Edits to a minibinder against a winged helix-turn-helix regulator

The target is a winged helix-turn-helix transcriptional regulator from a Planctomycetaceae bacterium: MSKPTSELSDELVDDVVCYCKLLADPTRLRIMLILGFQGDLHVSGLCQQLNLNQPAVSHHLSILKNAGVIDLRREGKHNYYVFVREPFCKVIKNLIGVVSDGKNSISHDGLILKFKEC

The starting binder has 68 residues: GIFEEIKKKLNKENSSKKKIKEEILEEVKYIFEEVEKFGEKFGEVYEYILLFLHATLFVLLKILKKNQ

Computed backbone of the complex, before any changes:
């Protein structure tokens, strides 16, 4: 617990690279943002919104689910995807630990980032 | 802004870790630009993505300031 927080561990670098690569795909980024806007995510609606066929959309959903940032839920005959916050919470907490001195906020050039417990 | 500041400091770095930091910076910049194009800028997912991106940039800036 008392390790210096001013250095990046190899684990943290790997996590950052992983999430950057995950989100830097235009289709996956749009899926994530649509999920946040709509609350639940049905594959057929995504295909229409993204103008992509179902195999292509399902491929990206599988990648996001395997990364743990979305999960599949069943309600009756319908399947929906939901956001899973814990992976982002973990990496953000570790990043903020590097740049803060115990505060729940960081700032630069008038930009203030505040966060509560993930 | 912050991207230009980080890139300027990265250009001065001679470490073997320079390339991975450059890759992170470029991917973060791309994601920021795509998020800015999205019309609905609210909600939990949007906020976590922005927080992740900003926290990553602040870490890069802090590390590069110390190495100078």
């Amino acid at each position: 617990m008392s390790k210096p927080t001013s250095e990046l561990s190899d684990e943290l670098v790997d996590d950052v690279v992983c999430y950057c690569k995950l989100l830097a795909d235009p289709t996956r980024l749009r899926i994530m943002l649509i999920l946040g806007f709509q609350g639940d995510l049905h594959v057929s609606g995504l295909c229409q919104q993204l103008n992509l066929n179902q195999p292509a959309v399902s491929h990206h959903l599988s990648i996001l689910k395997n990364a743990g940032v979305i999960d599949l839920r069943r309600e009756g005959k319908h399947n929906y995807y939901v956001f899973v916050r814990e992976p982002f919470c973990k990496v953000i907490k570790n990043l903020i630990g590097v740049v803060s001195d115990g505060k729940n906020s960081i700032s630069h050039d008038g930009l203030i980032l505040k966060f509560k417990e993930c | 802004g912050i991207f230009e500041e980080i890139k300027k400091k990265l250009n001065k770095e001679n470490s073997s870790k320079k390339k991975i930091k450059e890759e992170i910076l470029e991917e973060v910049k791309y994601i920021f630009e795509e998020v800015e194009k999205f019309g609905e800028k609210f909600g939990e997912v949007y906020e976590y993505i922005l927080l992740f991106l900003h926290a990553t940039l602040f870490v890069l800036l802090k590390i590069l300031k110390k190495n100078q």

The site is largely hydrophobic. Binder helix 2 and the following loop run along the target from V16 to F37. Binder helix 3 lies against target F83, the helical stretch from R85 to V99 and strand residues from I106 to L113, while helix 1 reaches target H108. All structures and effects come from comparing predictions, not from measurement. Each mutant is made from the baseline, the best design so far, and edits always name binder residues.

1. The first mutant carries E27->G, E40->N and E44->K. E27 touches target C20 and K21, E40 touches target F37, and E44 meets target F83 and forms a salt bridge with R85. Computed binding is about unchanged, so the starting design remains the baseline. N40 keeps its contact, but G27 leaves the interface and the salt bridge is lost, suggesting that these glutamates contribute little.

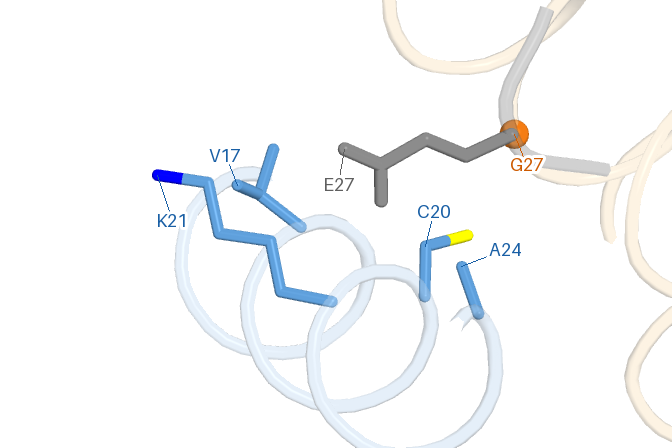
E27->G beside target V17, C20, K21 and A24, with the old side chain gray, the new one orange and target residues blue. Throughout, dashed lines are the polar contacts of just the one model drawn; the text follows the consensus of the predictions, so the two can differ.

2. E34->K, V35->L and E44->D alter two residues lying on target L29 and the acids paired with target R30 and R85. Computed binding holds roughly level. Both salt bridges disappear, while L35 adds target L33. Either the bridges matter little or the added packing offsets their loss.

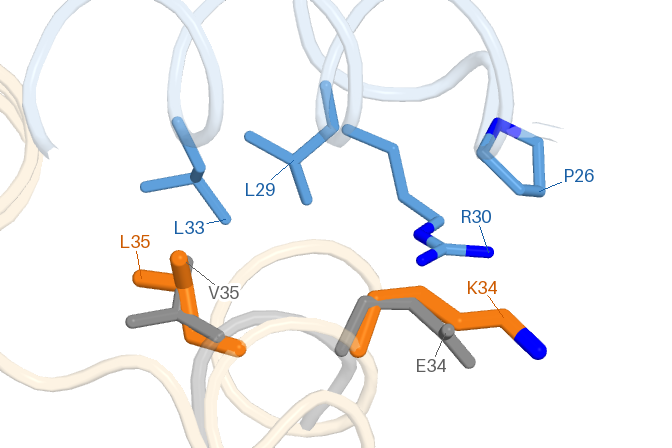
V35->L and E34->K with target P26, L29, R30 and L33.

3. I24->L, F58->R and K66->R come next. I24 rests on target V16 and V17, F58 on target I106, S107, H108 and L113, and K66 grazes target S6. There is no clear change in computed binding. L24 adds target C20, R58 shifts to target V99, and R66 and binder K62 pair with target D101, possibly compensating for the missing ring.

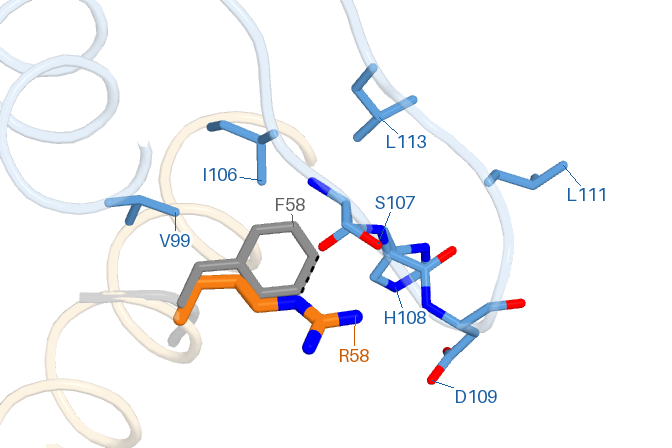
F58->R with target V99, I106, H108 and L113.

4. This mutant combines K41->L, V45->A and K66->Q. Loop residue K41 has no stable contact, V45 touches target M32, G36 and F83, and K66 lies near target S6. Computed binding goes up, and all three edits enter the baseline. L41 covers target L33, I34 and F37, a greasy patch that plausibly suits leucine better than lysine. The smaller A45 may let helix 3 approach, since binder E44 gains a backbone hydrogen bond to target G36. The edits' separate shares are unknown.

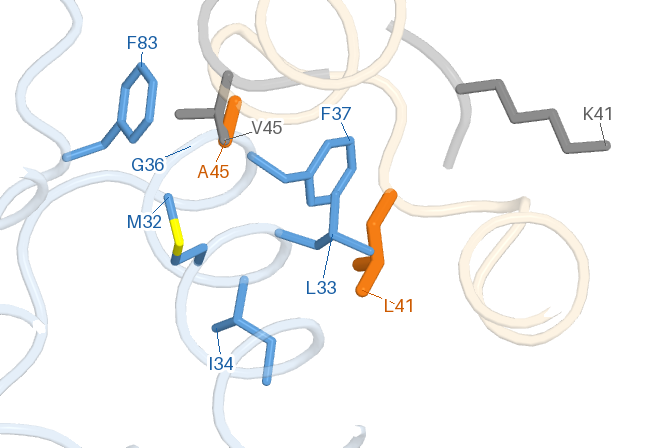
V45->A and K41->L with target M32, L33, I34, G36, F37 and F83.

5. I24->W, F58->V and K65->S change a contact with target V16 and V17, a ring on the target strands, and a lysine skimming target H108. Computed binding goes down sharply. W24 trades target V17 for L8, V58 touches only target V99 and I106, and S65 touches nothing. Because position 58 tolerated arginine, the bulk of W24 is a reasonable suspect.

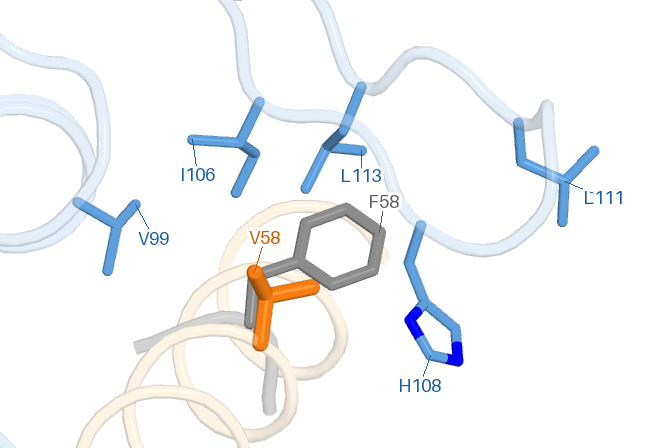
F58->V with target V99, I106, H108 and L113.

6. The edits are Y30->W, F42->L and F58->W. Y30 touches target A24, F42 brushes target F37, and F58 covers target I106, H108 and L113. Computed binding goes down. Both tryptophans reach more of the target, W30 adding D25 and P26, but binder E5 loses its hydrogen bond to target H108. The larger rings may disturb the fit nearby.

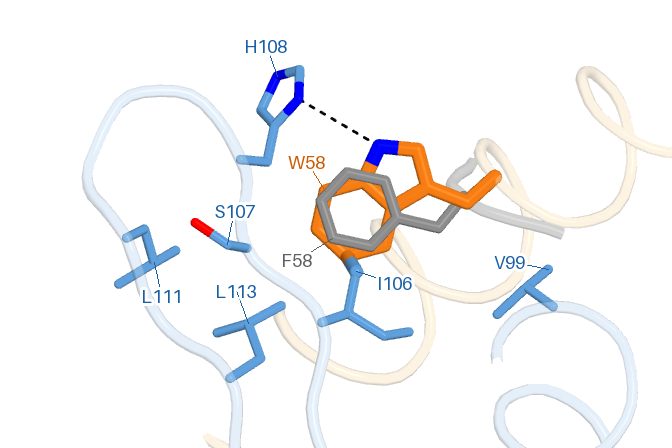
F58->W with target V99, I106, S107, H108 and L113.

7. K21->R, L61->D and K62->M replace residues that contact target E7, H108 and V99, respectively. Computed binding stays about the same. R21 preserves a salt bridge, D61 hydrogen-bonds to the histidine, and M62 still leans on the valine. Each position keeps its partner, which may explain the tolerance.

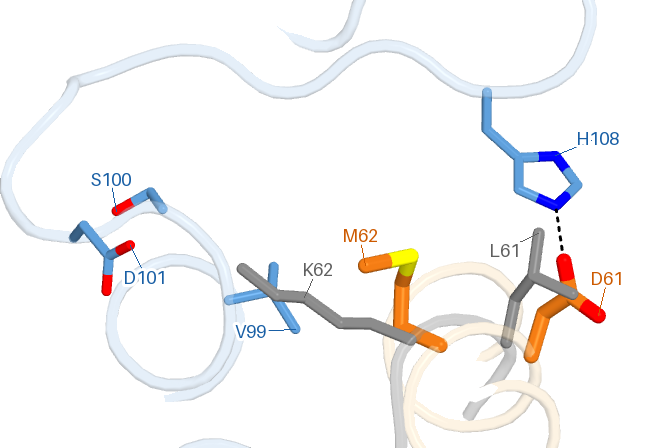
K62->M and L61->D with target V99, S100, D101 and H108.

8. K21->S, I31->F and L41->A are made together. Binder K21 pairs with target E7, I31 sits against target C20, L23 and A24, and L41 covers the target L33 patch. For this mutant, computed binding goes down. F31 adds target L29, but S21 and A41 both lose contact. Uncovering the patch is a likely contributor, consistent with mutant 4.

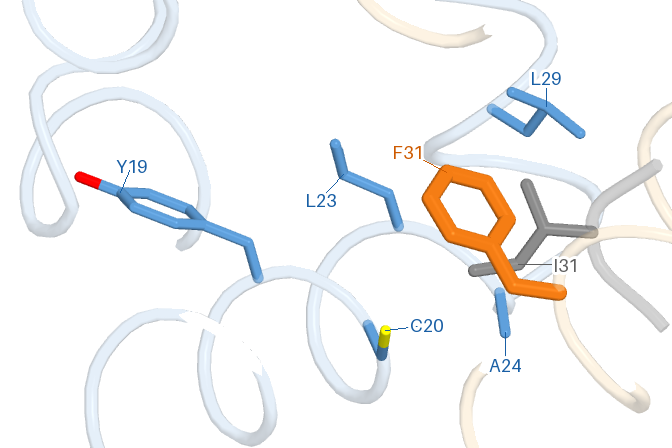
I31->F with target C20, L23, A24 and L29.

9. V28->L, Y46->V and L61->Q act on a faint contact with target C20 and on packing against target L33 and H108, respectively. Computed binding goes down by a wide margin. L28 settles against the cysteine, V46 meets target G36 instead of L33, and Q61 hydrogen-bonds to the histidine. Since position 61 accepted aspartate, the lost tyrosine or crowding at 28 seems the likelier cause.

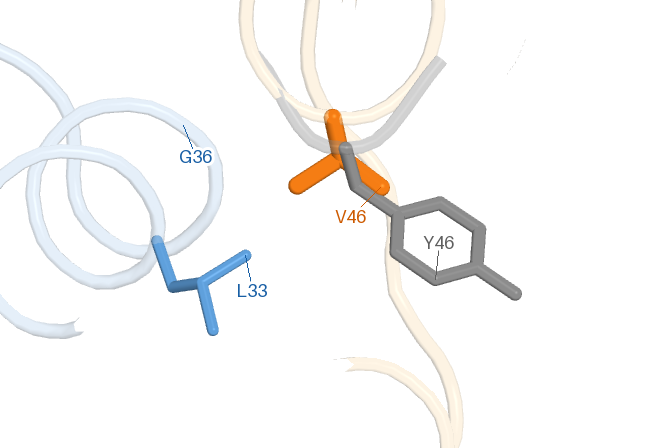
Y46->V with target L33 and G36.

10. This mutant has I2->T, Y30->M and A55->V, at residues touching target H108, A24 and L95, respectively. Computed binding goes down steeply. T2 detaches, M30 keeps only a glancing contact, and V55 extends to target I96 and L113. A branched side chain may be too large at 55, although the other two losses could also account for the result.

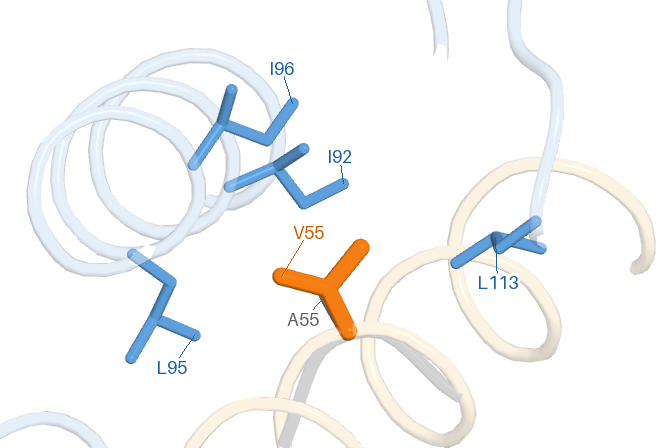
A55->V with target I92, L95, I96 and L113.

11. E5->Q, E44->K and L51->I alter a hydrogen bond to target H108, the salt bridge to target R85, and packing on target I92, L113 and F115. Computed binding hardly moves. Q5 bonds to both target H108 and D109, and I51 keeps the same partners. K44 retains the backbone bond to target G36, and the salt bridge again appears dispensable.

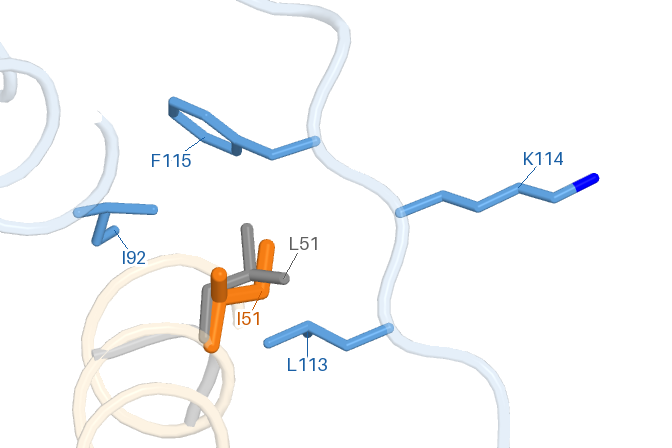
L51->I with target I92, L113, K114 and F115.

12. The edits are K21->F, F38->N and L51->D. Binder K21 pairs with target E7, F38 lies on target R30 and L33, and L51 on target I92, L113 and F115. Computed binding goes up, making this mutant the baseline. F21 finds target L8, and N38 hydrogen-bonds to target R30. D51 keeps only target L113, while binder E47 gains a salt bridge to target K116, which binder Y48 also touches. Together these gains may outweigh the lost leucine packing.

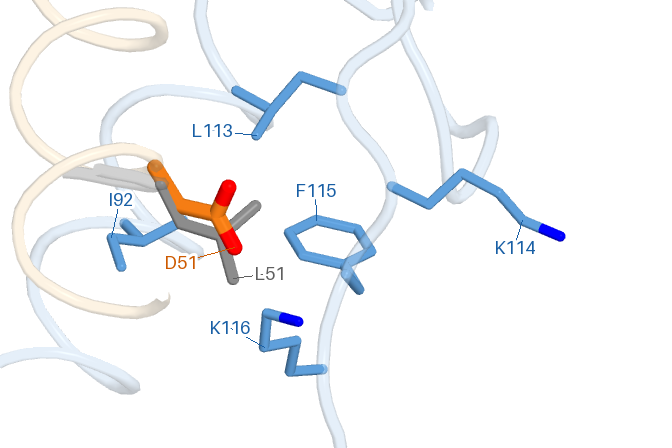
L51->D with target I92, L113, F115 and K116.

13. K17->E, E47->S and I63->V follow. K17 grazes target L8, I63 rests on it, and E47 pairs with target K116. The mutant leaves computed binding essentially level. E17 reaches target P4 and T5, V63 touches target T5 and L8, and S47 hydrogen-bonds to the lysine, perhaps standing in for the salt bridge.

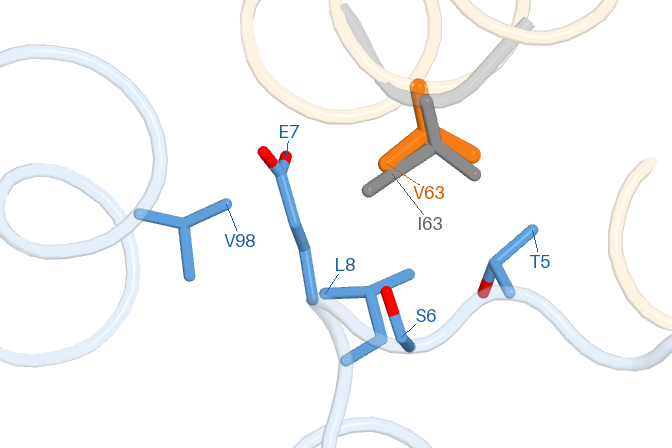
I63->V with target T5, S6, E7, L8 and V98.

14. E27->T, D51->S and F58->S shorten residues lying on target C20, on target L113, and across the target strands, respectively. Computed binding is about unchanged. T27 keeps its contact, both serines make only light ones, and helix 1 loses its contacts with target H108. This strand edge apparently contributes less than its many contacts suggest.

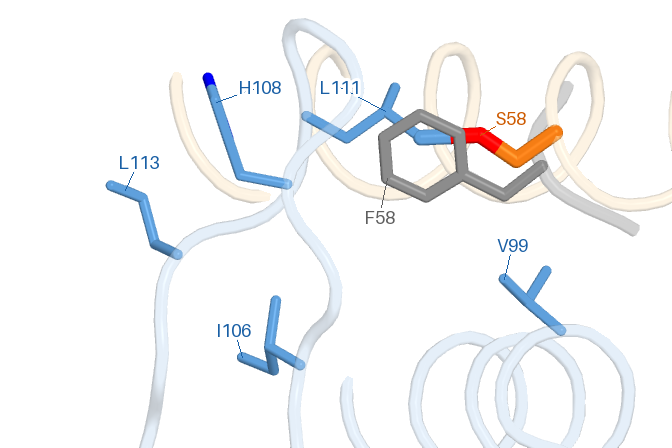
F58->S with target V99, I106, H108, L111 and L113.

15. This mutant carries I31->N, F52->V and H54->W. I31 touches target C20, L23 and A24, and H54 touches target L111. F52 sits among target V16, Y19, C20, L23, V91, I92 and L95. Computed binding goes down. N31 hydrogen-bonds to the target C20 backbone but loses packing, W54 has no stable partner, and V52 reaches only target F88, V91 and I92. Valine probably cannot span the pocket between the two target helices.

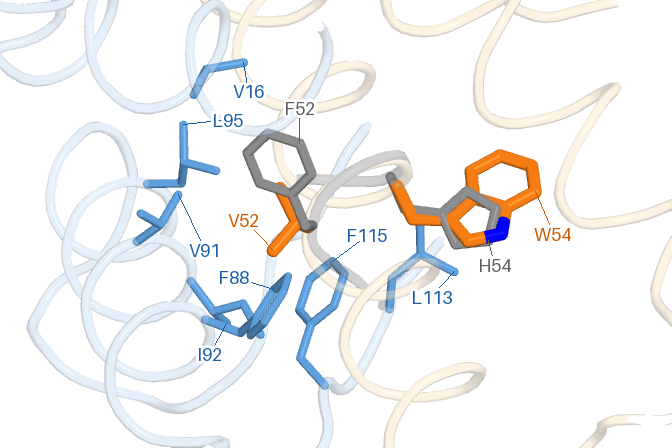
F52->V and H54->W with target V16, F88, V91, I92, L95 and L113.

16. I24->Y, E47->Q and Y48->N replace contacts with target V16 and V17, the salt bridge to target K116, and a ring spread over target F83, R85, F88, C89 and K116. With these edits, computed binding goes down. Y24 exchanges target V17 for C20, Q47 disengages, and N48 only skims the surface. Lost aromatic packing at 48 and excess bulk at 24 are both plausible causes.

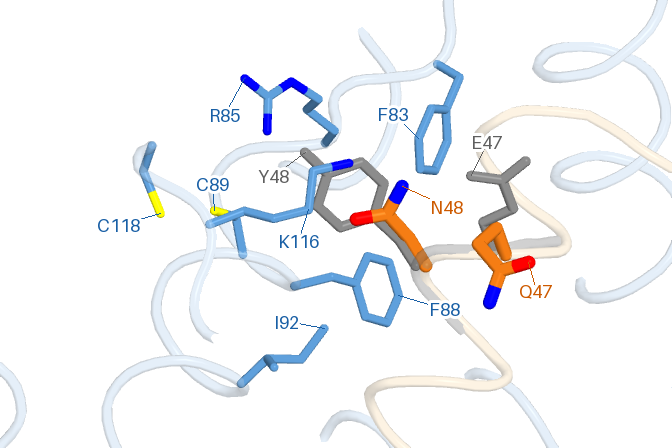
Y48->N and E47->Q with target F83, R85, F88, C89 and K116.

17. F21->R, F52->H and Q66->N change the ring on target L8, the ring between the target helices, and a residue without stable contacts. Computed binding goes far down. R21 has no partner, and H52 hydrogen-bonds to the target V16 backbone but loses target C20, L23, I92 and L95. Arginine at 21 was tolerated in place of lysine, so a polar ring in the hydrophobic pocket is the stronger suspect.

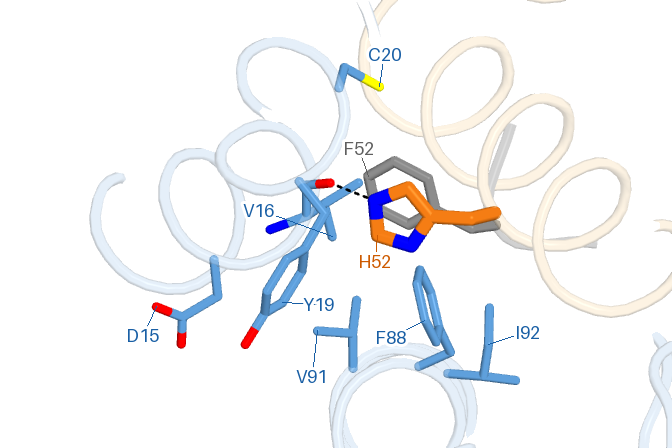
F52->H with target V16, Y19, C20, F88, V91 and I92.

18. The edits are N38->D, Y46->I and K62->E. N38 hydrogen-bonds to target R30, Y46 touches target L33, and K62 bonds to the target V98 backbone. Computed binding goes down. D38 loses contact despite the nearby arginine, while I46 keeps its partner. E62 still touches target V99 but cannot donate the backbone bond. The two lost hydrogen bonds may contribute, though methionine was tolerated at 62.

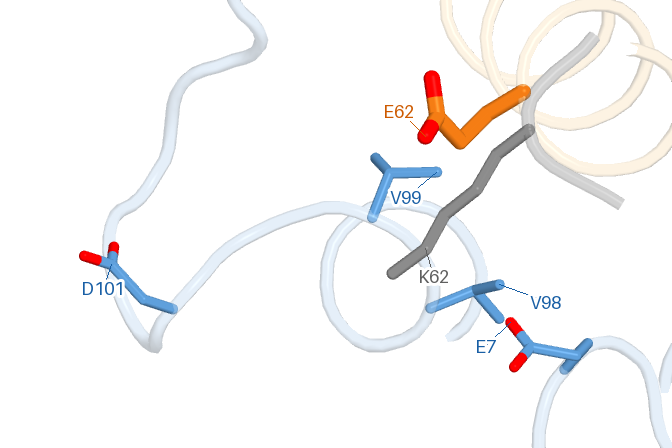
K62->E with target E7, V98, V99 and D101.

19. E40->D, A45->E and D51->F alter a light contact with target F37 and packing on target F83 and L113, respectively. Relative to the baseline, computed binding goes down. E45 forms a salt bridge with target R85 and F51 gains broad hydrophobic contact, yet binder E44 loses its backbone bond to target G36, and binder E44 and Y48 both leave target F83. The larger side chains may push the start of helix 3 away.

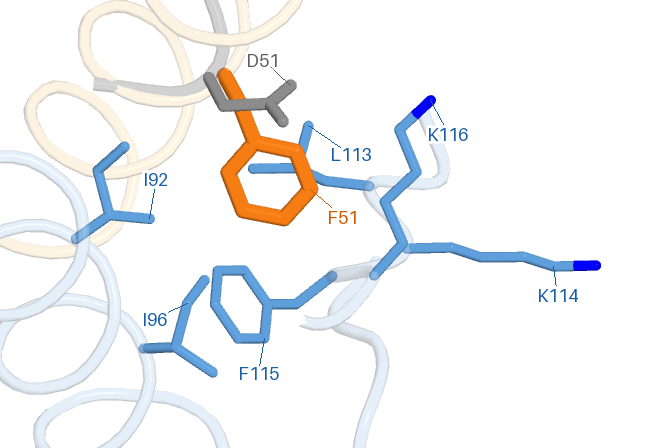
D51->F with target I92, I96, L113, K114 and F115.

The best design overall is mutant 12, which carries K21->F, F38->N, K41->L, V45->A, L51->D and K66->Q. Its computed binding is up from the start, and its interface is predicted with confidence.

Final sequence: GIFEEIKKKLNKENSSKKKIFEEILEEVKYIFEEVEKNGELFGEAYEYILDFLHATLFVLLKILKQNQ

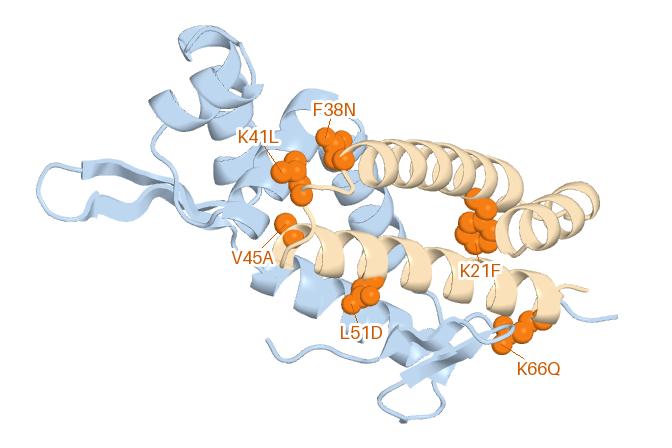
The final complex, with the target pale blue, the binder pale orange and the side chains that differ from the start as orange spheres.

The predictions favor a hydrophobic core on helices 2 and 3, although every mutant carries several edits and preferences at single positions are inferred. The clearest is phenylalanine at binder position 52, spanning the pocket from target V16 to L95. Around it, the favored designs keep tyrosine at 48 against target F83 and F88, tyrosine at 46 against target L33, isoleucine at 31, and isoleucine or leucine at 24. They place leucine at 41 on the target L33, I34 and F37 patch, and alanine at 45 and 55, where space appears tight. Phenylalanine at 21 and asparagine at 38 accompany a predicted gain, meeting target L8 and R30.

The predictions are permissive at binder positions 27 and 44, accept small polar residues at 51, and do not require a ring at 58. They disfavor designs with a smaller or polar residue at 48 or 52, a large aromatic at 24, a shortened side chain at 41, or added bulk at 45 or 55. Extra contacts and salt bridges alone do not reliably raise computed binding, and a close fit to the hydrophobic surface appears to matter more.